Side-chain swaps in a minibinder against a Pedomonas DUF167 family protein

A leucine, set between a methionine and an arginine on a β-strand, marked the centre of the modelled site on the target, a DUF167 family protein from Pedomonas. The binder was a 73-residue miniprotein. Every structure and every statement about binding here came from computation, with no experimental measurement behind it.

Target sequence: MNAAAPRSEAGLRVSVRVTPKGGRDAITGASRDEAGQCRLTLKVSAPPAEGAANAAVVALIAKTFQVSKSRVSMLRGDTAREKLLLIEGDMKALEDRFAELERSSS

Starting binder sequence: EIVLLEDININGRKYRVGAFKDEDPDGKTYYNVQIRIPLKEKDGEPDYKYVFFKLNEKEIEEFIKAVRELAAQ

In silico complex, binder last:
């Protein structure tokens, strides 16, 4: 019974590494780290200033996992390159989508 | 570890406030606070700005209490 931790009870945590510049916004890689944490690499064309990159990352993630931007929370995003996101939604669908990305990035 | 994730309504606008427990390379605990600020919708979709700051263990308890009081309204 997990009733004592009522927060993002149905969410996928994804660490994201952002390439500082690029052409079209895109996911460029997907893997898991040593602890099994989902990890994405991606590029966005938005400049890093004033959080524009954060907004672009949220938009790309929302599109990729087919959820509203309102379901994407940025838990850590104060650096230009490394961000941690929470994606709320159907866990099976979210994990299936990540697995597709993992297969594509080999 | 997420220690706070609340939506606060201020003048009809929904702000999201979260706090994430983290460690620096020296093993010192700190809390990443994020505020998701709603902006005017863009092309009919939500648009947000994110503000981040850090709090220590002494500060975070009072911050969580204050946010939860606001969220309960």
């Amino acid at each position: 019974m997990n009733a004592a931790a009522p927060r993002s009870e149905a969410g996928l945590r994804v660490s994201v590494r952002v390439t500082p510049k690029g052409g079209r916004d895109a996911i460029t890689g997907a893997s898991r780290d040593e602890a099994g944490q989902c990890r994405l690499t991606l590029k966005v064309s938005a400049p890093p200033a004033e959080g524009a990159a954060n907004a672009a990352v949220v938009a790309l993630i929302a599109k990729t996992f087919q959820v509203s931007k309102s379901r994407v929370s940025m838990l850590r995003g104060d650096t230009a390159r490394e961000k941690l996101l929470l994606i709320e939604g159907d866990m099976k669908a979210l994990e299936d989508r990540f697995a597709e990305l993992e297969r594509s990035s080999s | 570890e997420i220690v706070l994730l609340e939506d606060i309504n201020i003048n009809g606008r929904k702000y999201r406030v979260g706090a994430f427990k983290d460690e620096d390379p020296d093993g010192k605990t700190y809390y990443n606070v994020q505020i998701r600020i709603p902006l005017k919708e863009k092309d009919g979709e939500p648009d947000y700005k994110y503000v981040f700051f850090k709090l220590n263990e002494k500060e975070i308890e009072e911050f969580i209490k204050a946010v939860r009081e606001l969220a309960a309204q």

In the starting model, binder Ile2, Phe20 and Gln34 gathered around that leucine, target Leu75, while binder Tyr50 and Phe52 lay against target Met74. Salt bridges surrounded this patch, joining binder Arg16, Asp22, Glu45 and Lys54 to target Glu88, Arg76, Lys69 and Asp78, respectively. In each round, a script applied swaps to the best design so far, called the parent sequence, and the variant was compared with that parent. All swaps refer to the binder.

Round 1 combined p.Phe20Arg with p.Tyr50Phe, and the variant was predicted to bind far worse. Binder Phe20, on the second strand, had covered target Leu75 and Leu84, while binder Tyr50, on the fourth, had rested against target Val58 and Met74. The variant could not be placed reliably, so its contacts were unknown. Putting a charge against the leucines may have been costly, although loss of the tyrosine hydroxyl could also have contributed.

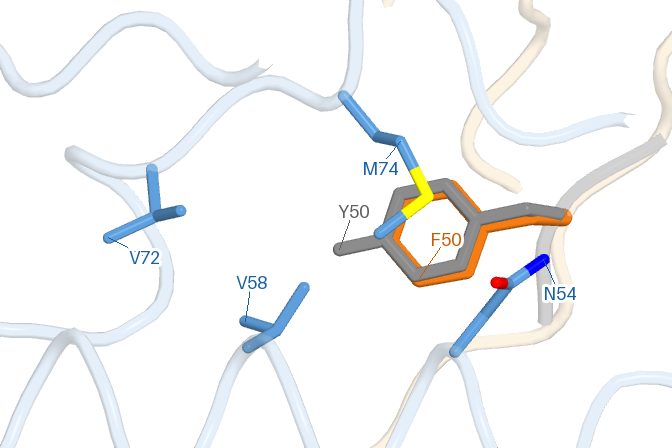
The p.Tyr50Phe swap is overlaid on the parent pose, with the old side chain gray, the new one orange and target Asn54, Val58, Val72 and Met74 blue. The close-ups each come from a single predicted structure, whose polar contacts are dashed; the discussion ignores those that don't recur across predictions.

In round 2, p.Ile2Met and p.Leu5Thr gave much worse predicted binding. Binder Ile2, in the N-terminal loop, had nestled against target Arg13 and Leu75, and binder Leu5, on the first strand, had grazed target Ser8, Ser73 and Leu86. No dependable arrangement emerged for the variant. Methionine is more flexible than isoleucine and threonine more polar than leucine, so either might have loosened this edge.

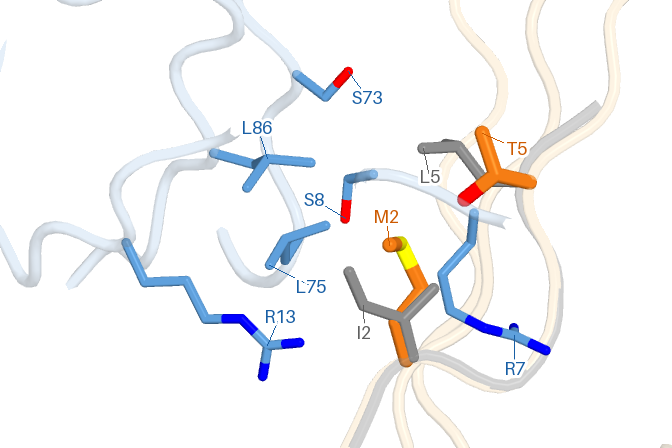
Here p.Ile2Met and p.Leu5Thr are overlaid on the parent pose near target Ser8, Arg13, Leu75 and Leu86.

Round 3 introduced p.Glu45Trp and p.Phe52Tyr, a pair also expected to bind far worse. Binder Glu45 had reached from a loop to form a salt bridge with target Lys69, and binder Phe52, on the fourth strand, had lain across target Met74, Arg76, Gly77 and Asp78. Tryptophan cannot supply the negative charge, and tyrosine adds a hydroxyl that needs room and a partner. Without a trustworthy model of the new complex, both explanations remained open.

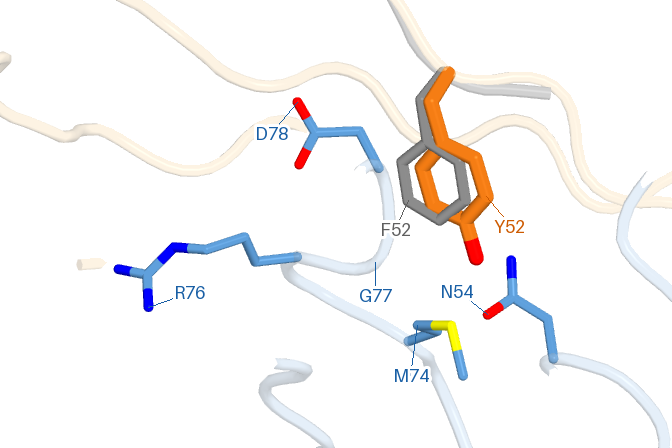
The p.Phe52Tyr swap is superimposed on the parent pose beside target Met74, Arg76, Gly77 and Asp78.

With p.Leu5Met, p.Asp22Glu and p.Asp47Thr, the round 4 variant was predicted to bind much worse. Binder Asp22, on the second strand, had paired with target Arg76, whereas binder Leu5 had made only glancing contact and the loop residue Asp47 none that persisted. Glutamate preserves the charge needed for that pairing. The old contacts therefore did not explain the size of the drop, and the new ones could not be established.

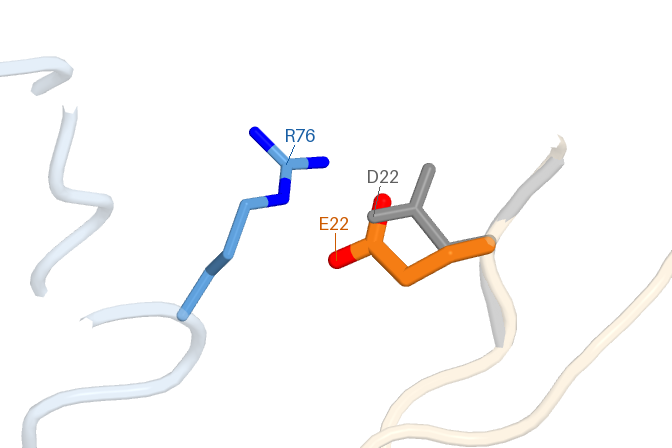
The p.Asp22Glu swap is overlaid on the parent pose next to target Arg76.

Round 5 brought together p.Ile2Tyr, p.Arg36Leu and p.Pro46Leu, and computed binding was far worse. Binder Arg36, on the third strand, had leaned on target Ser70 and hydrogen-bonded to its backbone, a bond that a leucine side chain cannot make. The backbone of binder Pro46 had bonded to target Lys69, perhaps helped by proline's stiffening of the loop. Tyrosine also added bulk where binder Ile2 had met target Arg13 and Leu75. The variant's placement was uncertain, and no single cause could be assigned.

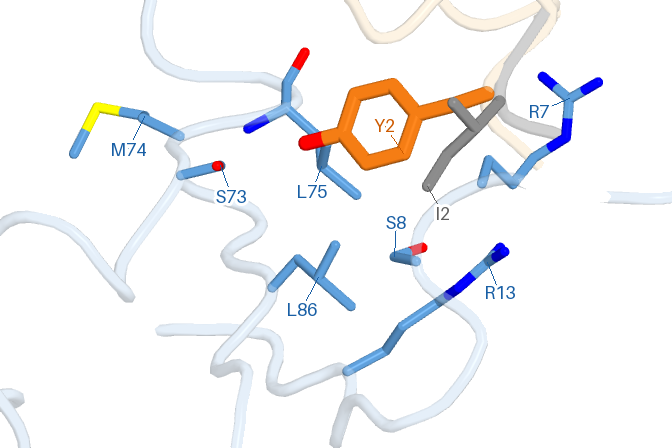
The p.Ile2Tyr swap is laid onto the parent pose among target Arg7, Ser8, Arg13, Leu75 and Leu86.

The swaps of round 6, p.Val3Ala and p.Leu5Arg, made predicted binding much worse. Both lay on the first strand, where binder Val3 had no lasting target contact and binder Leu5 only brushed the surface. The complex was too uncertain to interpret. Alanine may have weakened the strand, as it favors that conformation less than valine, or the new arginine may have been repelled by nearby target Arg7.

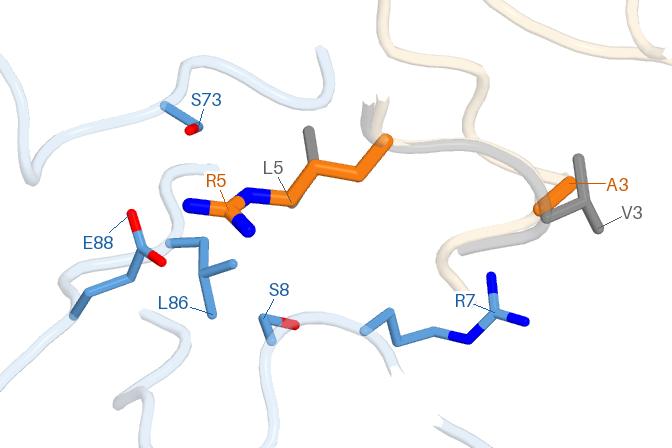
Both p.Leu5Arg and p.Val3Ala are overlaid on the parent pose with target Arg7, Ser8, Ser73, Leu86 and Glu88.

Round 7 paired p.Ile2Val with p.Glu23Lys, and this design too was computed to bind far worse. Valine removed a carbon from the side chain that had touched target Arg13 and Leu75. Binder Glu23 had no stable partner on the target, but reversing its charge put a cation next in sequence to binder Asp22, the partner of target Arg76. Thinner packing and poorer electrostatics were both plausible, with no reliable structure to distinguish them.

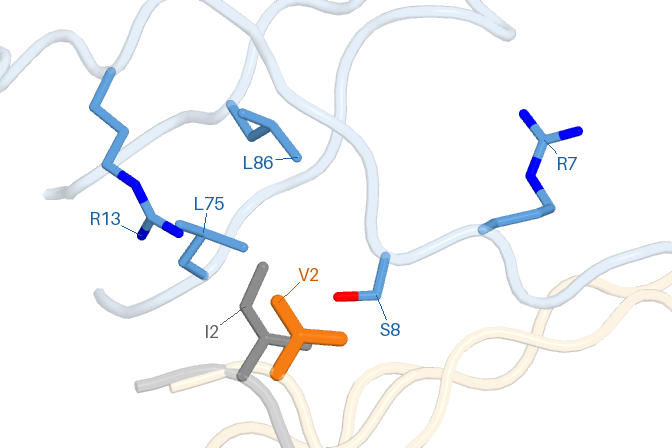
The p.Ile2Val swap is shown with target Arg7, Ser8, Arg13, Leu75 and Leu86.

After p.Leu5Val and p.Phe52Met in round 8, modelled binding was again much worse. Methionine kept binder position 52 hydrophobic but gave up the flat ring that had spanned target Met74 and the stretch from Arg76 to Asp78. A rigid ring may suit the exposed backbone around target Gly77 better than a flexible chain. However, the lightly engaged binder Leu5 was shortened at the same time, and the variant's contacts were unresolved.

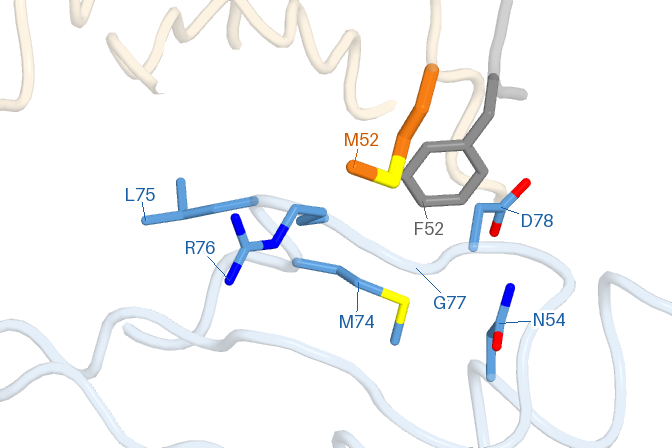
The p.Phe52Met swap appears beside target Met74, Leu75, Arg76, Gly77 and Asp78.

Round 9 tested p.Ile2Phe with p.Glu45Gln, which were predicted to leave binding far worse. Glutamine retained the approximate shape of binder Glu45 but lacked the charge for its salt bridge to target Lys69. Phenylalanine replaced a compact, branched side chain beside target Arg13 and Leu75 with a broad ring. Either could have mattered, and the binder found no convincing position on the target.

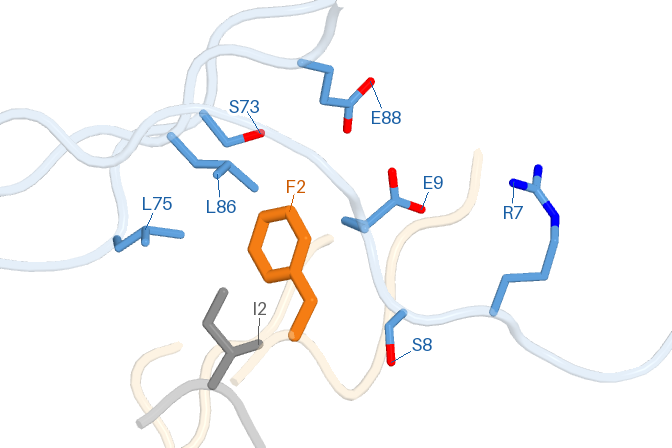
The p.Ile2Phe swap is drawn with target Arg7, Ser8, Glu9, Leu75 and Leu86.

In round 10, the variant carrying p.Phe20Leu, p.Asp22Glu and p.Val51Tyr was predicted to bind better. Binder Leu20 rested against target Arg76, where the phenylalanine had covered target Leu75 and Leu84, and binder Glu22 kept the salt bridge to that arginine. Binder position 51, on the fourth strand, made no persistent target contact before or after, and binder Gln34 lost its contact with target Met74. Nonpolar packing and a longer acid may together have suited target Arg76, though no swap was tested alone. This variant became the parent sequence.

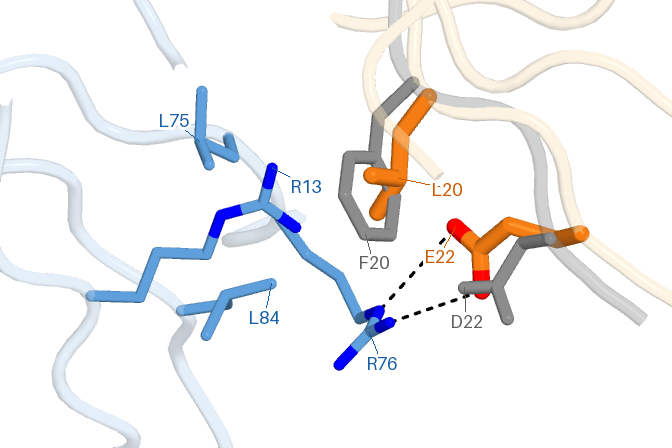
Here p.Phe20Leu and p.Asp22Glu are shown with target Arg13, Leu75, Arg76 and Leu84.

Round 11 applied p.Gln34Glu and p.Tyr48Thr to the new parent, with far worse predicted binding as the result. Binder Gln34, on the third strand, had touched target Leu75, and binder Tyr48, on the fourth, had lain along target Lys69 and Ser70. No credible complex was obtained. A carboxylate is costly to bury beside a leucine, and threonine probably lacked the reach of the tyrosine ring.

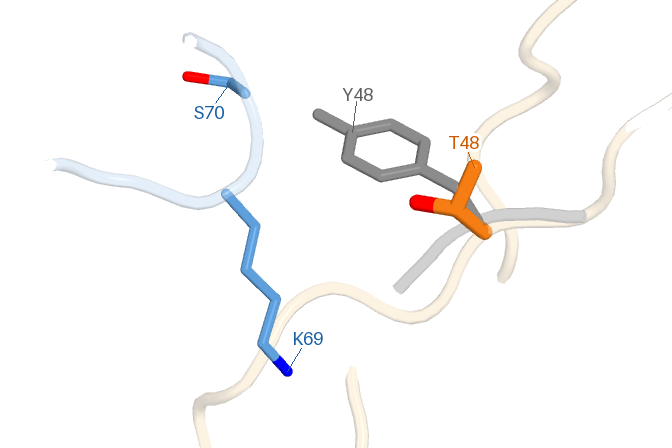
The p.Tyr48Thr swap is overlaid on the parent pose beside target Lys69 and Ser70.

For round 12, p.Arg16Asp and p.Glu22Trp yielded a design expected to bind much worse. Binder Arg16, on the second strand, had formed a salt bridge with target Glu88 and hydrogen bonds to target Ser73 and the Ser70 backbone, despite lying near the like charge of target Arg7. Aspartate would be shorter and repelled by target Glu88, while tryptophan could not keep the salt bridge to target Arg76. Losing these pairings was a likely cause, although the new geometry was undetermined.

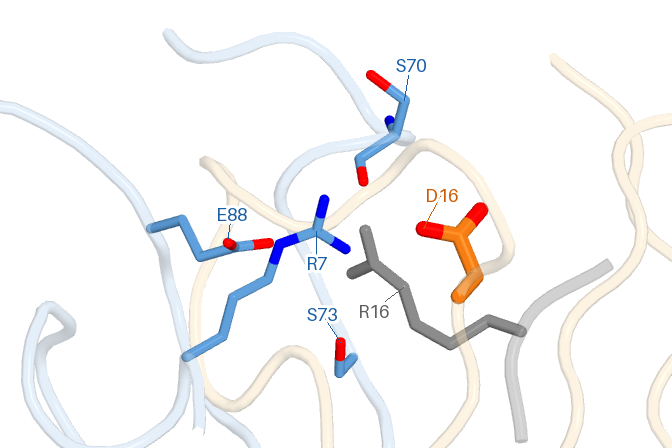
The p.Arg16Asp swap is superimposed on the parent pose with target Arg7, Ser70, Ser73 and Glu88.

Round 13 combined p.Ile2Phe with p.Lys54Gln, and the prediction was for far worse binding. In this parent, binder Ile2 had contacted target Ser8, Arg13 and Leu75, and binder Lys54, on the fourth strand, had paired with target Asp78. The variant could not be positioned with confidence. A second setback with phenylalanine suggested a poor fit at binder position 2, but on both occasions a salt-bridging charge had also been removed.

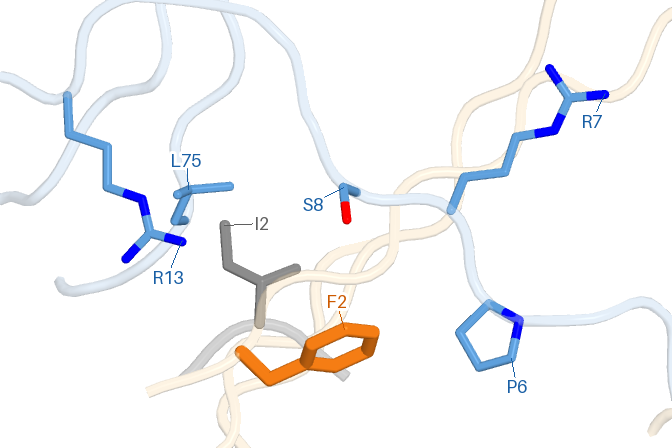
The p.Ile2Phe swap appears among target Pro6, Arg7, Ser8, Arg13 and Leu75.

The round 14 design, bearing p.Leu5Ile and p.Arg36Met, was computed to bind far worse. Binder Arg36 had lain against target Ser70 and hydrogen-bonded to the backbone of target Ser70 and Val72, whereas methionine merely skimmed target Ser73. Binder Leu5 had pressed against target Arg7, but isoleucine only grazed that residue and target Ser8 and Leu86. Target Lys69 gained packing from binder Glu45 and a salt bridge from binder Asp47, which apparently did not make up for the lost backbone bonds and looser fit.

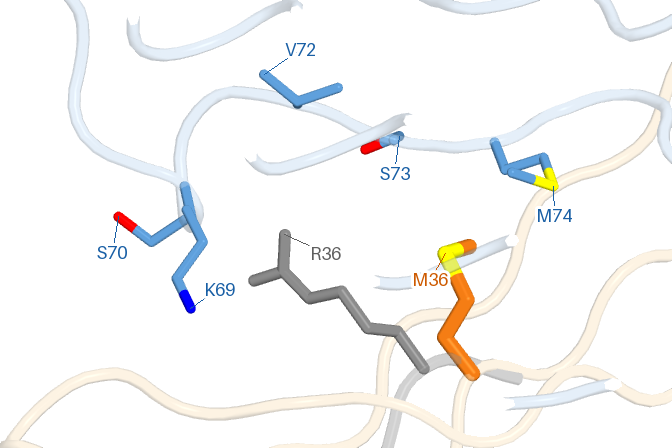
The p.Arg36Met swap is shown with target Lys69, Ser70, Val72, Ser73 and Met74.

Round 15 made the swaps p.Glu22Asp and p.Lys54Glu, and predicted binding was worse. The shorter acid at binder position 22 still paired with target Arg76, but binder Glu54 lost the salt bridge to target Asp78 and found no regular partner. Elsewhere, binder Asp7 lost a salt bridge to target Arg7, and binder Arg16 was no longer close to that arginine or bonded to the target Ser70 backbone. Charge reversal opposite target Asp78 seemed the likelier cause, though it was not isolated.

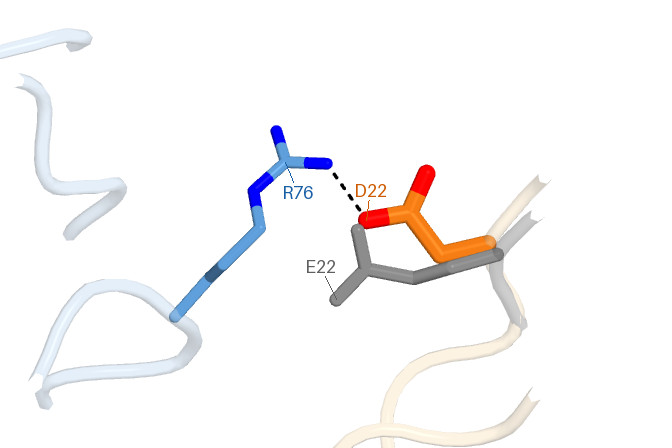
The p.Glu22Asp swap is drawn next to target Arg76.

In round 16, p.Glu6Ile and p.Gln34Met led to better predicted binding. Binder position 6, on the first strand, had no sustained target contact in either form. Where binder Gln34 had rested on target Leu75, methionine lightly touched target Ser73, Met74 and Leu75, and the binder shifted on the target. Binder Tyr50 gained contact with target Ser73 and a hydrogen bond to the target Met74 backbone, and binder Phe52 reached target Leu75. Meanwhile, binder Ile2 left target Ser8, and target Arg7 lost both its salt bridge to binder Asp7 and its proximity to binder Arg16. The benefit may have come from this reseating along the target strand. Both swaps passed into the parent sequence.

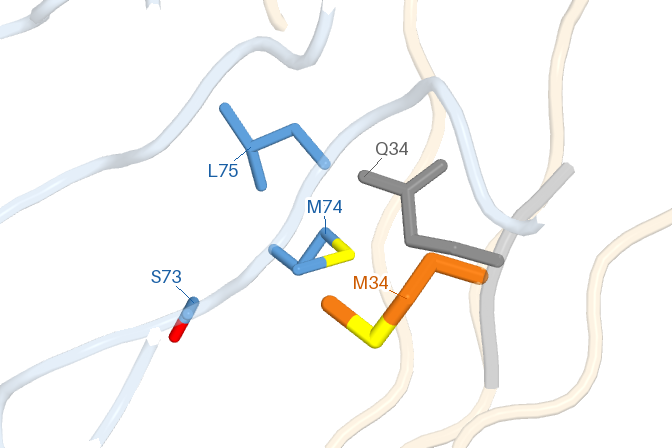
The p.Gln34Met swap appears alongside target Ser73, Met74 and Leu75.

Round 17 introduced p.Glu1Asp and p.Asp24Ser, and the variant was predicted to bind better than its parent. At the binder's N-terminus, Glu1 had only brushed target Arg13, whereas aspartate formed a salt bridge with it, perhaps because the shorter chain held the charge in a more suitable place. Binder position 24, on the second strand, had no consistent target contact before or after. Relative to this parent, binder Lys54 regained its salt bridge to target Asp78, while binder Phe52 lost contact with target Leu75. Both swaps were kept, and their contributions could not be separated.

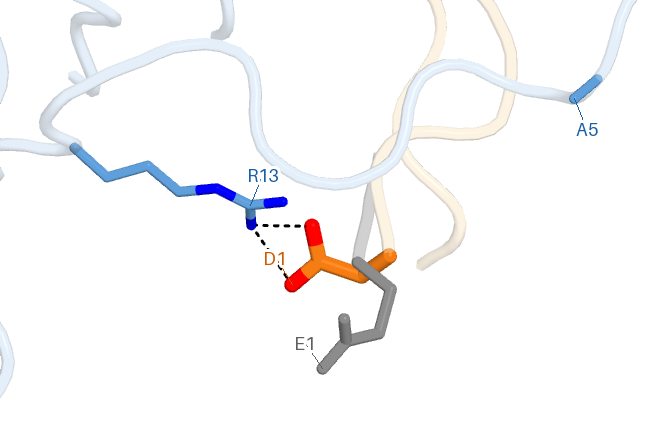
The p.Glu1Asp swap is shown with target Ala5 and Arg13.

The round 17 design was the best overall and was predicted to bind far better than the starting binder, with a confidently modelled interface. It carried p.Glu1Asp, p.Glu6Ile, p.Phe20Leu, p.Asp22Glu, p.Asp24Ser, p.Gln34Met and p.Val51Tyr.

Final binder sequence: DIVLLIDININGRKYRVGALKEESPDGKTYYNVMIRIPLKEKDGEPDYKYYFFKLNEKEIEEFIKAVRELAAQ

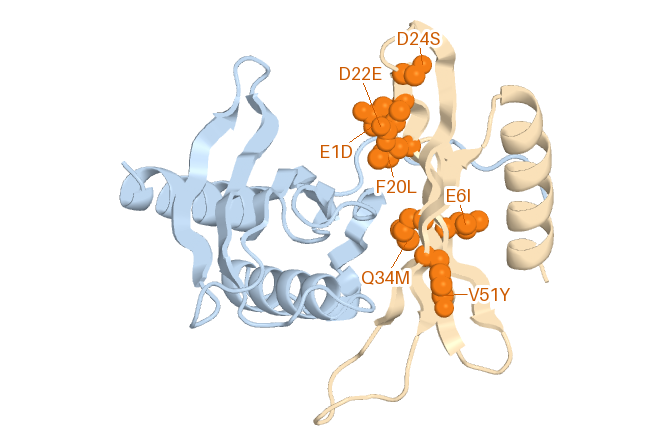
The whole final complex is shown with the target pale blue, the binder pale orange and the side chains that differ from the start as orange spheres.

Overall, the predictions favored a binder that covered the target's central strand with nonpolar side chains and hydrogen-bonded to its backbone. Binder Ile2, Leu20 and Met34 surrounded target Leu75, the rings of binder Tyr50 and Phe52 covered target Met74, and binder Tyr48 lay along target Lys69 and Ser70. The target backbone was engaged at Leu75 by binder Asn32, at Ser70 and Val72 by binder Arg36, and at Val72 and Met74 by binder Tyr50. Around this centre, the models favored complementary charges: acids at binder positions 1, 22 and 45 for target Arg13, Arg76 and Lys69, and bases at binder positions 16 and 54 for target Glu88 and Asp78.

The predictions disfavored variants that neutralized or reversed those charges, added a charge at binder position 20 or 34, made position 36 hydrophobic, or altered the aromatic residues at positions 48, 50 and 52. Every variant that replaced binder Ile2 or Leu5 was also predicted to bind far worse, even when the replacement was conservative. Because swaps always came in combination, each of these preferences remained an inference about the individual position.